# Substitutions in a minibinder against a DUF1579 protein

A methionine flanked by prolines marked the binding site on the target, a DUF1579 domain-containing protein from Acidobacteriota.

Target sequence: MKSLWRLLLLVVLPAAAFCQQMEHPMEKAAPSEAQQTFTQIKALAGEWEGAVAVEPPMPGMKDQPIKPLHLTMRVTSRGHTLVHEFQEAGTVLDATKYDHPVTMFYVDDNALSLVHYCDAGNRPHMVARKSADGKTIDFDFVDLSGSNQHGHMAHATFTMVDADHHVEEWTYMLPGDKPVHARMTLTRTK

Starting design, a 66-residue minibinder: MKKLKKKLEKLIDEATYKVNLGLFYYKFYKPRDDKDPENVKNVKKFIIVAGIGATILKILYKILFG

Predicted starting complex, target first:
């Protein structure tokens, strides 16, 4: 009777220590650089509007007929994903009529990644690289799901100017290594 | 012949680039057809002209160089 009781205490104590060990390391680990960068870009959650400039311009047109964009950025999946969706300012979402490019941001294997979805019909994957100034996040191309026949989005730069202003620069690579650059100068509306 | 081949290849590349650039811009203008019909029309003309030019150059290239 007394020996069995002491054996039970020895078994219970190691099990309790093991449970504490498992919980403690998981909850106390410092965020990785990728998680810190993800937290930084999550601060863009909200709604934004602003001008778009595209280079090179359409040959033979001097006017800039591109209307302002509305950007929605929304944290979802209990914080695991940030959603980024463009639309023309002042319109409703209508995927049968408009492109509405969508970008999903997530952290995987110590890297902040994005996948971009648009009417190019492919899905470029890019990985974040933080700039020396701490205000810019560059997303460099990794690989492409889908066809490259008509080109793909190949680079994005996010510059956090302040809490209510940021700039996005997107580079679309046409066939033959010919870039088109889109610069969005965005002001927070919510 | 070598110089002509390279010049023709460059012209084909330039025409193809114009088609691809025009198609990129067409995606912006097509949803705005009721609001910006002249820009949609101009982009279509640009694509057609560049596409005809590219086709002619590619046919000439095949005739000359196989």
């Amino acid at each position: 009777m007394k020996s069995l009781w002491r054996l039970l205490l020895l078994v219970v104590l190691p099990a309790a220590a093991f449970c504490q060990q498992m919980e403690h390391p998981m909850e106390k680990a410092a965020p990785s650089e990728a998680q810190q960068t993800f937290t930084q870009i999550k601060a863009l959650a909200g709604e934004w509007e602003g001008a778009v400039a595209v280079e090179p311009p359409m040959p033979g047109m001097k006017d800039q007929p591109i209307k302002p964009l509305h950007l929605t950025m929304r944290v979802t999946s209990r914080g695991h994903t940030l959603v980024h969706e463009f639309q023309e300012a002042g319109t409703v979402l209508d995927a049968t009529k408009y492109d509405h490019p969508v970008t999903m941001f997530y952290v995987d294997d110590n890297a902040l990644s994005l996948v971009h979805y648009c009417d190019a019909g492919n899905r470029p994957h890019m990985v974040a690289r933080k700039s020396a100034d701490g205000k810019t996040i560059d997303f460099d191309f990794v690989d492409l799901s889908g066809s490259n026949q008509h080109g793909h989005m190949a680079h994005a730069t996010f510059t956090m100017v302040d809490a209510d202003h940021h700039v996005e620069e997107w580079t679309y690579m046409l066939p033959g290594d010919k870039p088109v650059h889109a610069r969005m100068t965005l002001t927070r509306t919510k | 012949m070598k110089k002509l081949k390279k010049k023709l290849e460059k012209l084909i590349d330039e025409a193809t680039y114009k088609v691809n650039l025009g198609l990129f811009y067409y995606k912006f203008y097509k949803p705005r057809d009721d609001k910006d019909p002249e820009n949609v029309k101009n982009v279509k003309k640009f694509i057609i002209v560049a596409g005809i030019g590219a086709t002619i150059l590619k046919i000439l290239y095949k005739i000359l160089f196989g």

Every structure and effect on binding described here came from computation, not experiment.

That methionine, the target's M58, met binder Y25 in helix 1 and V43 and F46 in helix 2. Helix 1 also covered the target's strand residues Y172, L174 and V180, while the binder's connecting loop reached target K67, E88 and Y98. Each candidate was made from the current lead, initially the starting design, and compared with it.

## D13K, F24Y and K35L

In helix 1, D13 formed a salt bridge with target K178, and F24 lay against target Y172, L174 and V180. Loop residue K35 grazed target E88. Together, these substitutions were predicted to be highly detrimental to binding. No reliable pose emerged. Placing lysine opposite lysine, or a hydroxyl in a hydrophobic patch, could have been responsible, but neither was isolated.

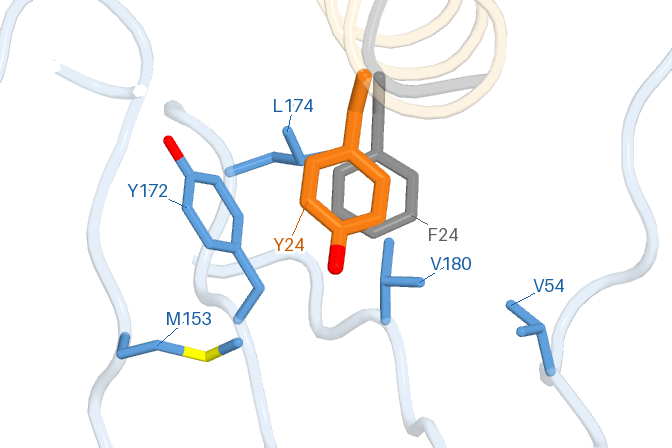
F24Y beside target Y172, L174 and V180, with the old side chain gray, the new one orange and target residues blue. The close-ups each come from a single predicted structure, whose polar contacts are dashed; the text follows the consensus of the predictions, so the two can differ.

## F24L, Y29W and V43I

F24 covered the target's strand patch, Y29 at the end of helix 1 met target M61 and P65, and V43 touched target M58. When these substitutions were introduced, the modelled complex was tighter, and the candidate became the current lead.

L24 kept the same partners, so the patch apparently did not require an aromatic ring. W29 lay against target M58 and M61, I43 made no consistent contact, and binder D36 gained a salt bridge to target K67. Tryptophan's broad face may have suited the flexible methionines, though the credit could not be divided.

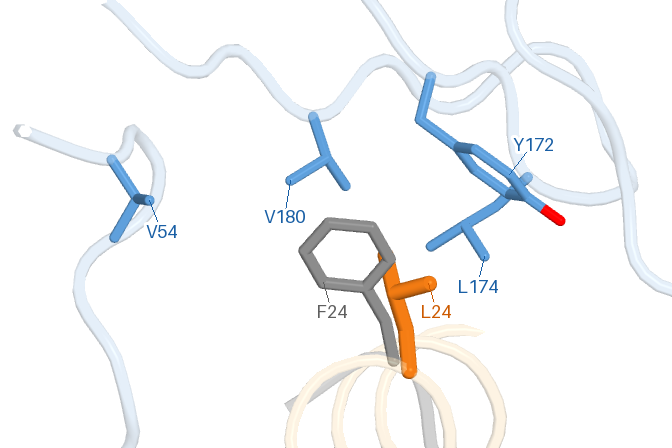
F24L with target V54, Y172, L174 and V180.

## Y25F, P31D and K35L

Y25 contacted target V54, M58, P59 and V180 and hydrogen-bonded to the backbone of target P56. In the loop, P31 rested on target K97 and Y98, and K35 brushed target K67. Put simply, this combination was predicted to make the binder stick less tightly.

F25 retained nonpolar contacts but lacked the hydroxyl for the hydrogen bond. D31 only skimmed target K97, and L35 reached target M61 and Q64. The missing bond was one plausible cost among several changes.

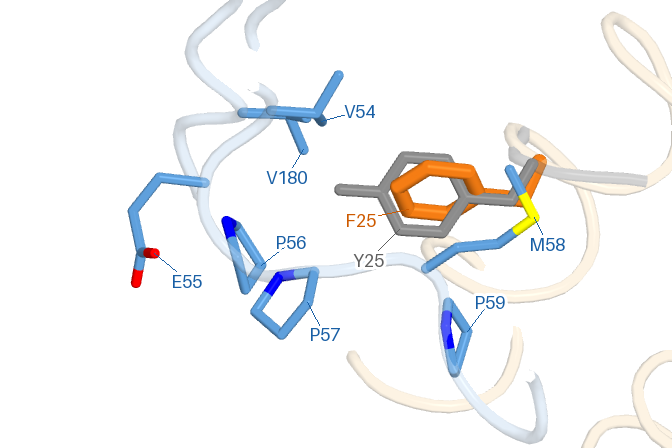
Y25F with target V54, V180 and the stretch from E55 to P59.

## F46L

F46, in helix 2, rested on target P59. Set against the current lead, the F46L variant showed far inferior predicted binding. L46 touched target M58 instead, while binder Y25 lost target P59 and W29 lost target M58. Aromatic rings stack well on proline, and leucine probably could not supply that flat surface.

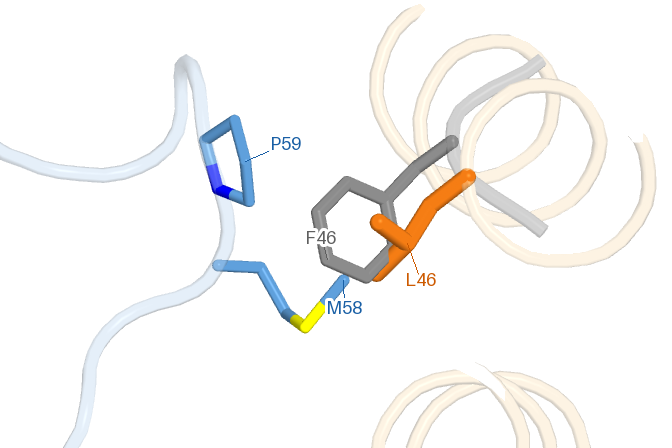
F46L with target M58 and P59.

## K27I

K27, in helix 1, formed a salt bridge with target D119 and a hydrogen bond to its backbone. By prediction, K27I left the binder holding the target much less tightly. I27 still touched that aspartate but made neither polar bond, likely leaving its charge poorly compensated.

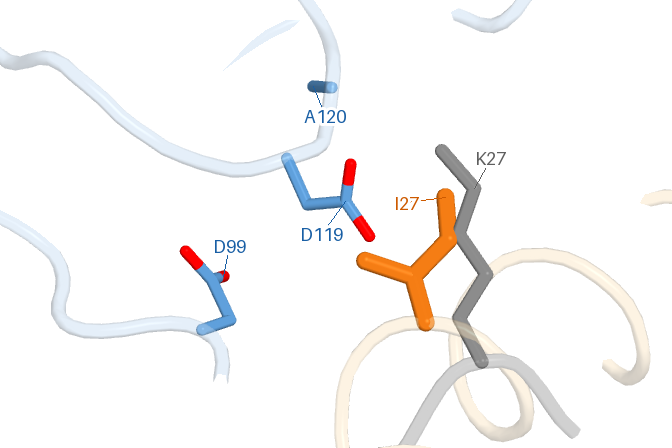
K27I with target D99, D119 and A120.

## D13Y

D13 paired with target K178. Applied alone, D13Y was predicted to be very damaging to binding. The model gave no dependable pose to inspect, but the result suggested that the charge pair helped secure this end of helix 1.

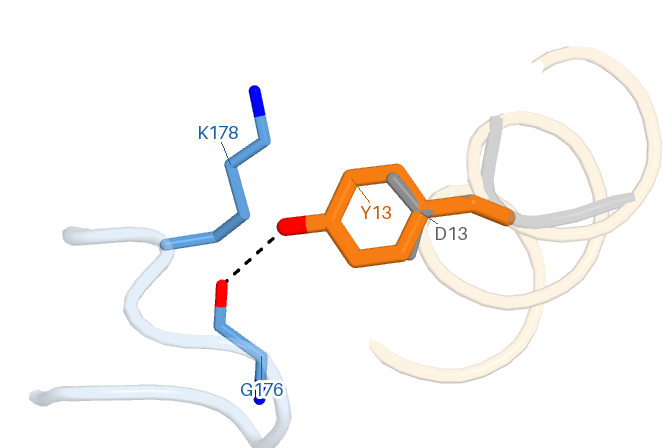
D13Y with target G176 and K178.

## N42L

N42, in helix 2, made only glancing contact with target G60. With N42L introduced, the computed complex was much weaker. L42 merely skimmed target G60 and M61, yet the pose shifted, and the binder's D13 salt bridge and W29 contact with target M61 disappeared. The local contacts did not explain the shift.

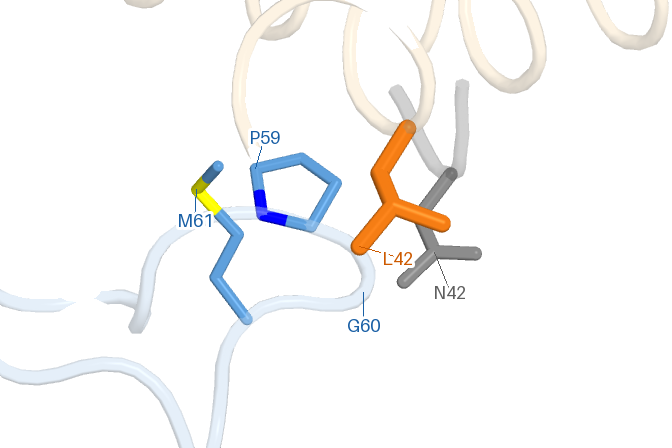
N42L with target P59, G60 and M61.

## P31K

P31, in the binder's loop, lay against target K97 and Y98. In short, P31K was expected to make the binder stick more tightly, and this candidate became the current lead.

K31 itself hardly touched target T96 and K97. Elsewhere, binder R32 gained contact with target E88, W29 with Q64 and Y25 with P57, while Y25 and W29 gave up some other contacts. Removing proline's backbone constraint may have let the loop settle differently, making the benefit indirect.

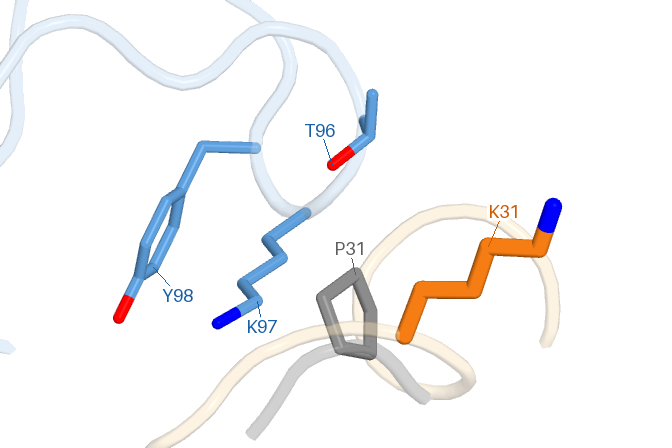
P31K with target T96, K97 and Y98.

## D13E, R32Y and F46V

D13 paired with target K178, loop residue R32 bridged to target E88 and lay against Y98, and F46 covered target M58 and P59. Compared with the current lead, this variant's predicted binding was greatly inferior.

E13 preserved its salt bridge. Y32 touched target E88 without a charge to offer, and V46 only grazed target P59 and G60. Those two losses seemed the likelier causes.

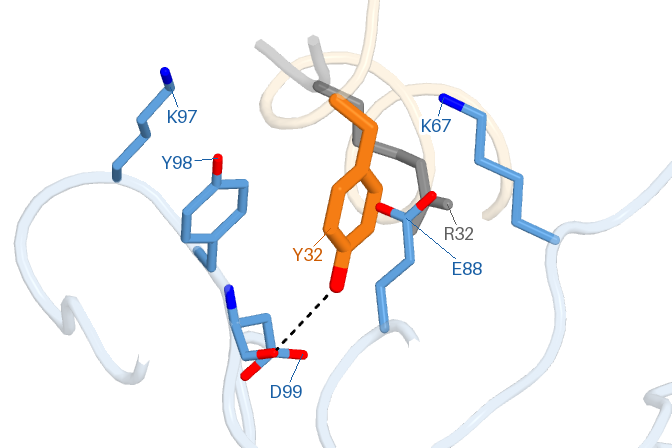
R32Y with target K67, E88, K97, Y98 and D99.

## K27N

K27 held target D119 through both side chain and backbone. In the model, K27N left the binder less tightly bound. N27 scarcely reached the aspartate, and binder D34 and D36 lost their backbone hydrogen bonds to target Q64. Polarity alone apparently could not replace lysine's length and charge.

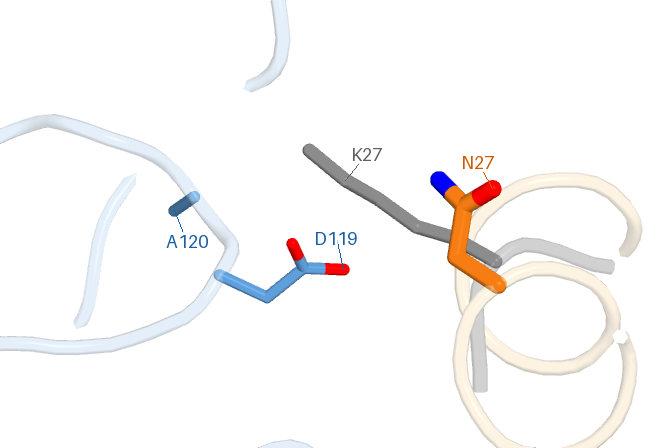
K27N with target D119 and A120.

## D13W, F28Y and R32W

D13 and R32 formed salt bridges with target K178 and E88, respectively, and F28 in helix 1 touched target I66. This set was predicted to be severely detrimental to binding. No trustworthy pose resulted. Replacing both charged residues with bulky indoles was a plausible cause, and the effect of Y28 remained unknown.

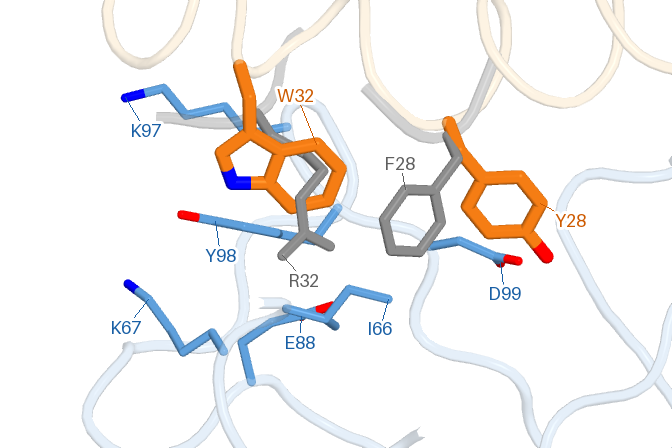
R32W and F28Y, with the variant laid onto the earlier design's pose, near target I66, K67, E88 and Y98.

## N20D, R32L and I43T

N20, in helix 1, lay against target L174 and P175, R32 engaged target E88 and Y98, and I43 now touched target M58. Once these substitutions were made, the predicted complex was far weaker. Its pose was uncertain. D20 and T43 brought charge or polarity to nonpolar partners, and L32 could not form a salt bridge, so any of them might have contributed.

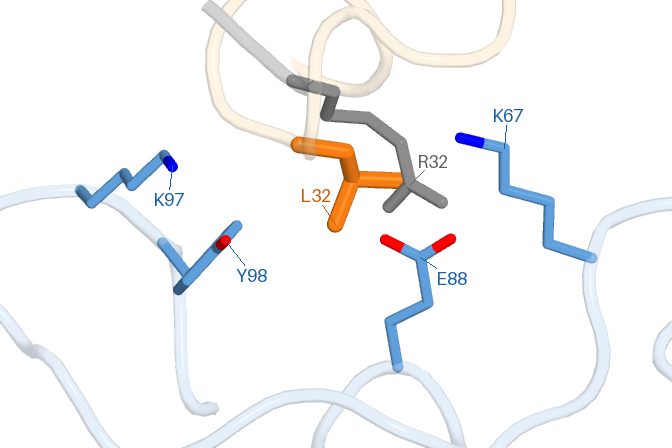
R32L with target K67, E88, K97 and Y98.

## D33N

Loop residue D33 formed a salt bridge with target K97. Simply put, D33N was predicted to loosen the binder's grip greatly. N33 hydrogen-bonded to target Y98 and, through backbone, to E88, and it also touched target T91. These new contacts apparently did not make up for the lost charge pair and the accompanying rearrangement.

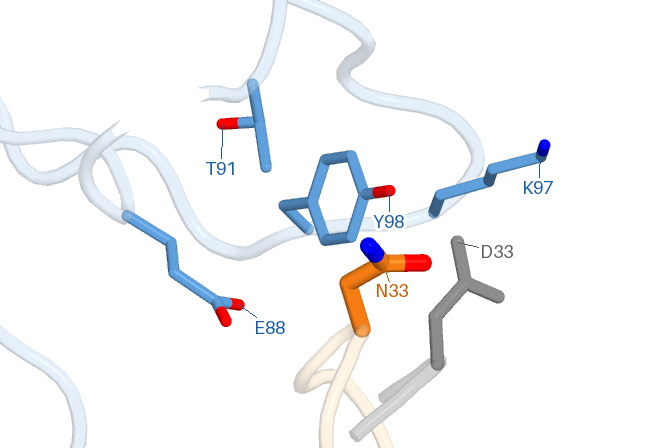
D33N with target E88, T91, K97 and Y98.

## K35V, D36E and F46L

In the loop, K35 brushed target Q64 and D36 made a backbone hydrogen bond to it, while F46 covered target M58 and P59. Against the current lead, this variant's computed binding was far poorer.

V35 and E36 behaved like their predecessors. L46 kept only target P59, and binder N39 lost its hold on target K62. F46L was the natural suspect, given its earlier result alone.

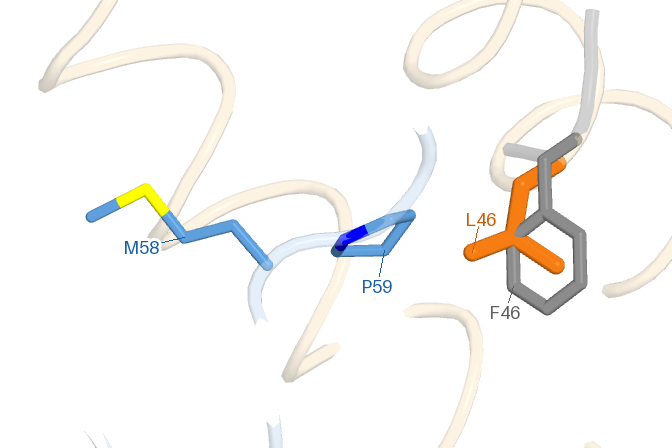
F46L with target M58 and P59.

## N39L

N39, in helix 2, touched target M61 and K62 and hydrogen-bonded to the latter's backbone. N39L was expected to leave the binder much less tightly bound. L39 lay against target M58 and M61, but the hydrogen bond vanished, as did binder W29's contacts with target M61 and Q64. The amide may have positioned the target loop in a way that nonpolar contact could not.

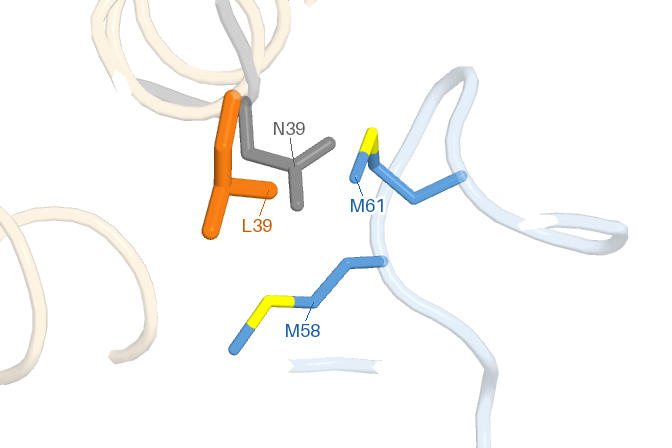
N39L with target M58 and M61, the old binder laid onto the new pose.

## L24M, K27G and R32S

L24 covered target Y172, L174 and V180, while K27 and R32 bridged to target D119 and E88, respectively. The combination was predicted to harm binding badly. M24 kept the same partners, but G27 lost steady contact, S32 only grazed target E88, and the pose moved. Losing both salt bridges offered the simplest explanation.

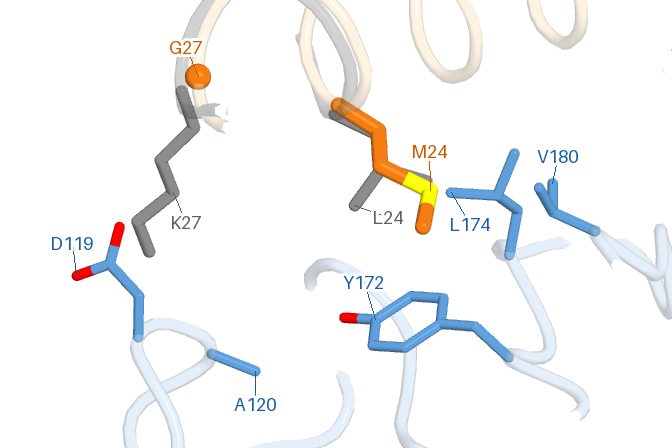
L24M and K27G with target D119, A120, Y172, L174 and V180.

## K27R, D34Q and N42L

K27 held target D119, loop residue D34 touched target K67 and made a backbone hydrogen bond to Q64, and N42 brushed target G60. With these substitutions in place, the modelled complex was much weaker.

Despite its charge, R27 only skimmed target D119 and Y172. Q34 had no lasting contact, and L42 remained peripheral. Because N42L had already fared badly alone, arginine could not be blamed separately.

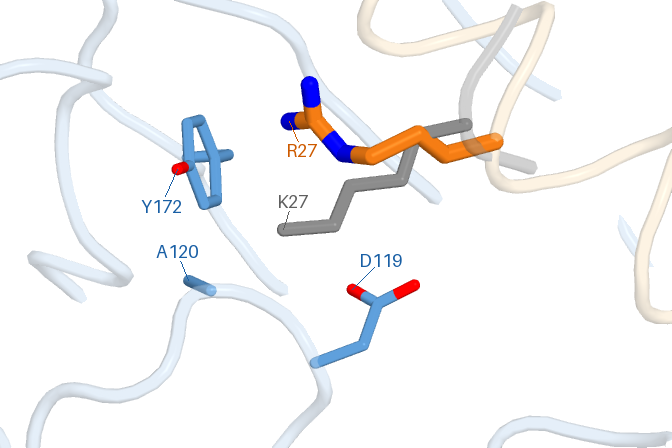
K27R with target D119, A120 and Y172.

## What the target wants from a binder

The best design carried F24L, Y29W, P31K and V43I. Its predicted binding was far better than the starting design's, and its interface was modelled with confidence.

Final sequence: MKKLKKKLEKLIDEATYKVNLGLLYYKFWKKRDDKDPENVKNIKKFIIVAGIGATILKILYKILFG

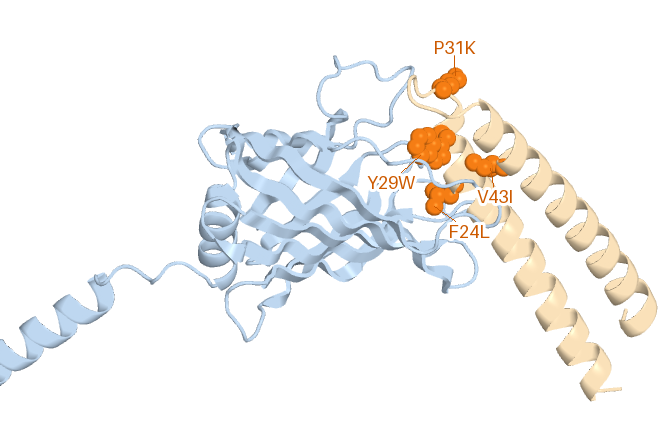
The whole final complex, with the target pale blue, the binder pale orange and side chains that differ from the start as orange spheres.

The predictions favored a nonpolar centre. Binder Y17, L21 and L24 covered the target's strands around L174, while Y25, W29, I43 and F46 surrounded its methionine-bearing loop. An aromatic ring at binder position 46 had direct support; the evidence for L24, Y25, W29 and I43 came only from combined substitutions.

Around that centre, they favored complementary charges: acids at binder positions 13 and 33 for target K178 and K97, lysine at 27 for target D119 and, less certainly, arginine at 32 for target E88. Asparagine was preferred to leucine at binder position 39, where it bonded to the target's backbone, and at 42, for unclear reasons. Lysine was preferred to proline at 31, perhaps for loop freedom.

The predictions argued against neutralizing those salt bridges, shrinking F46, or trading a polar bond for extra hydrophobic contact.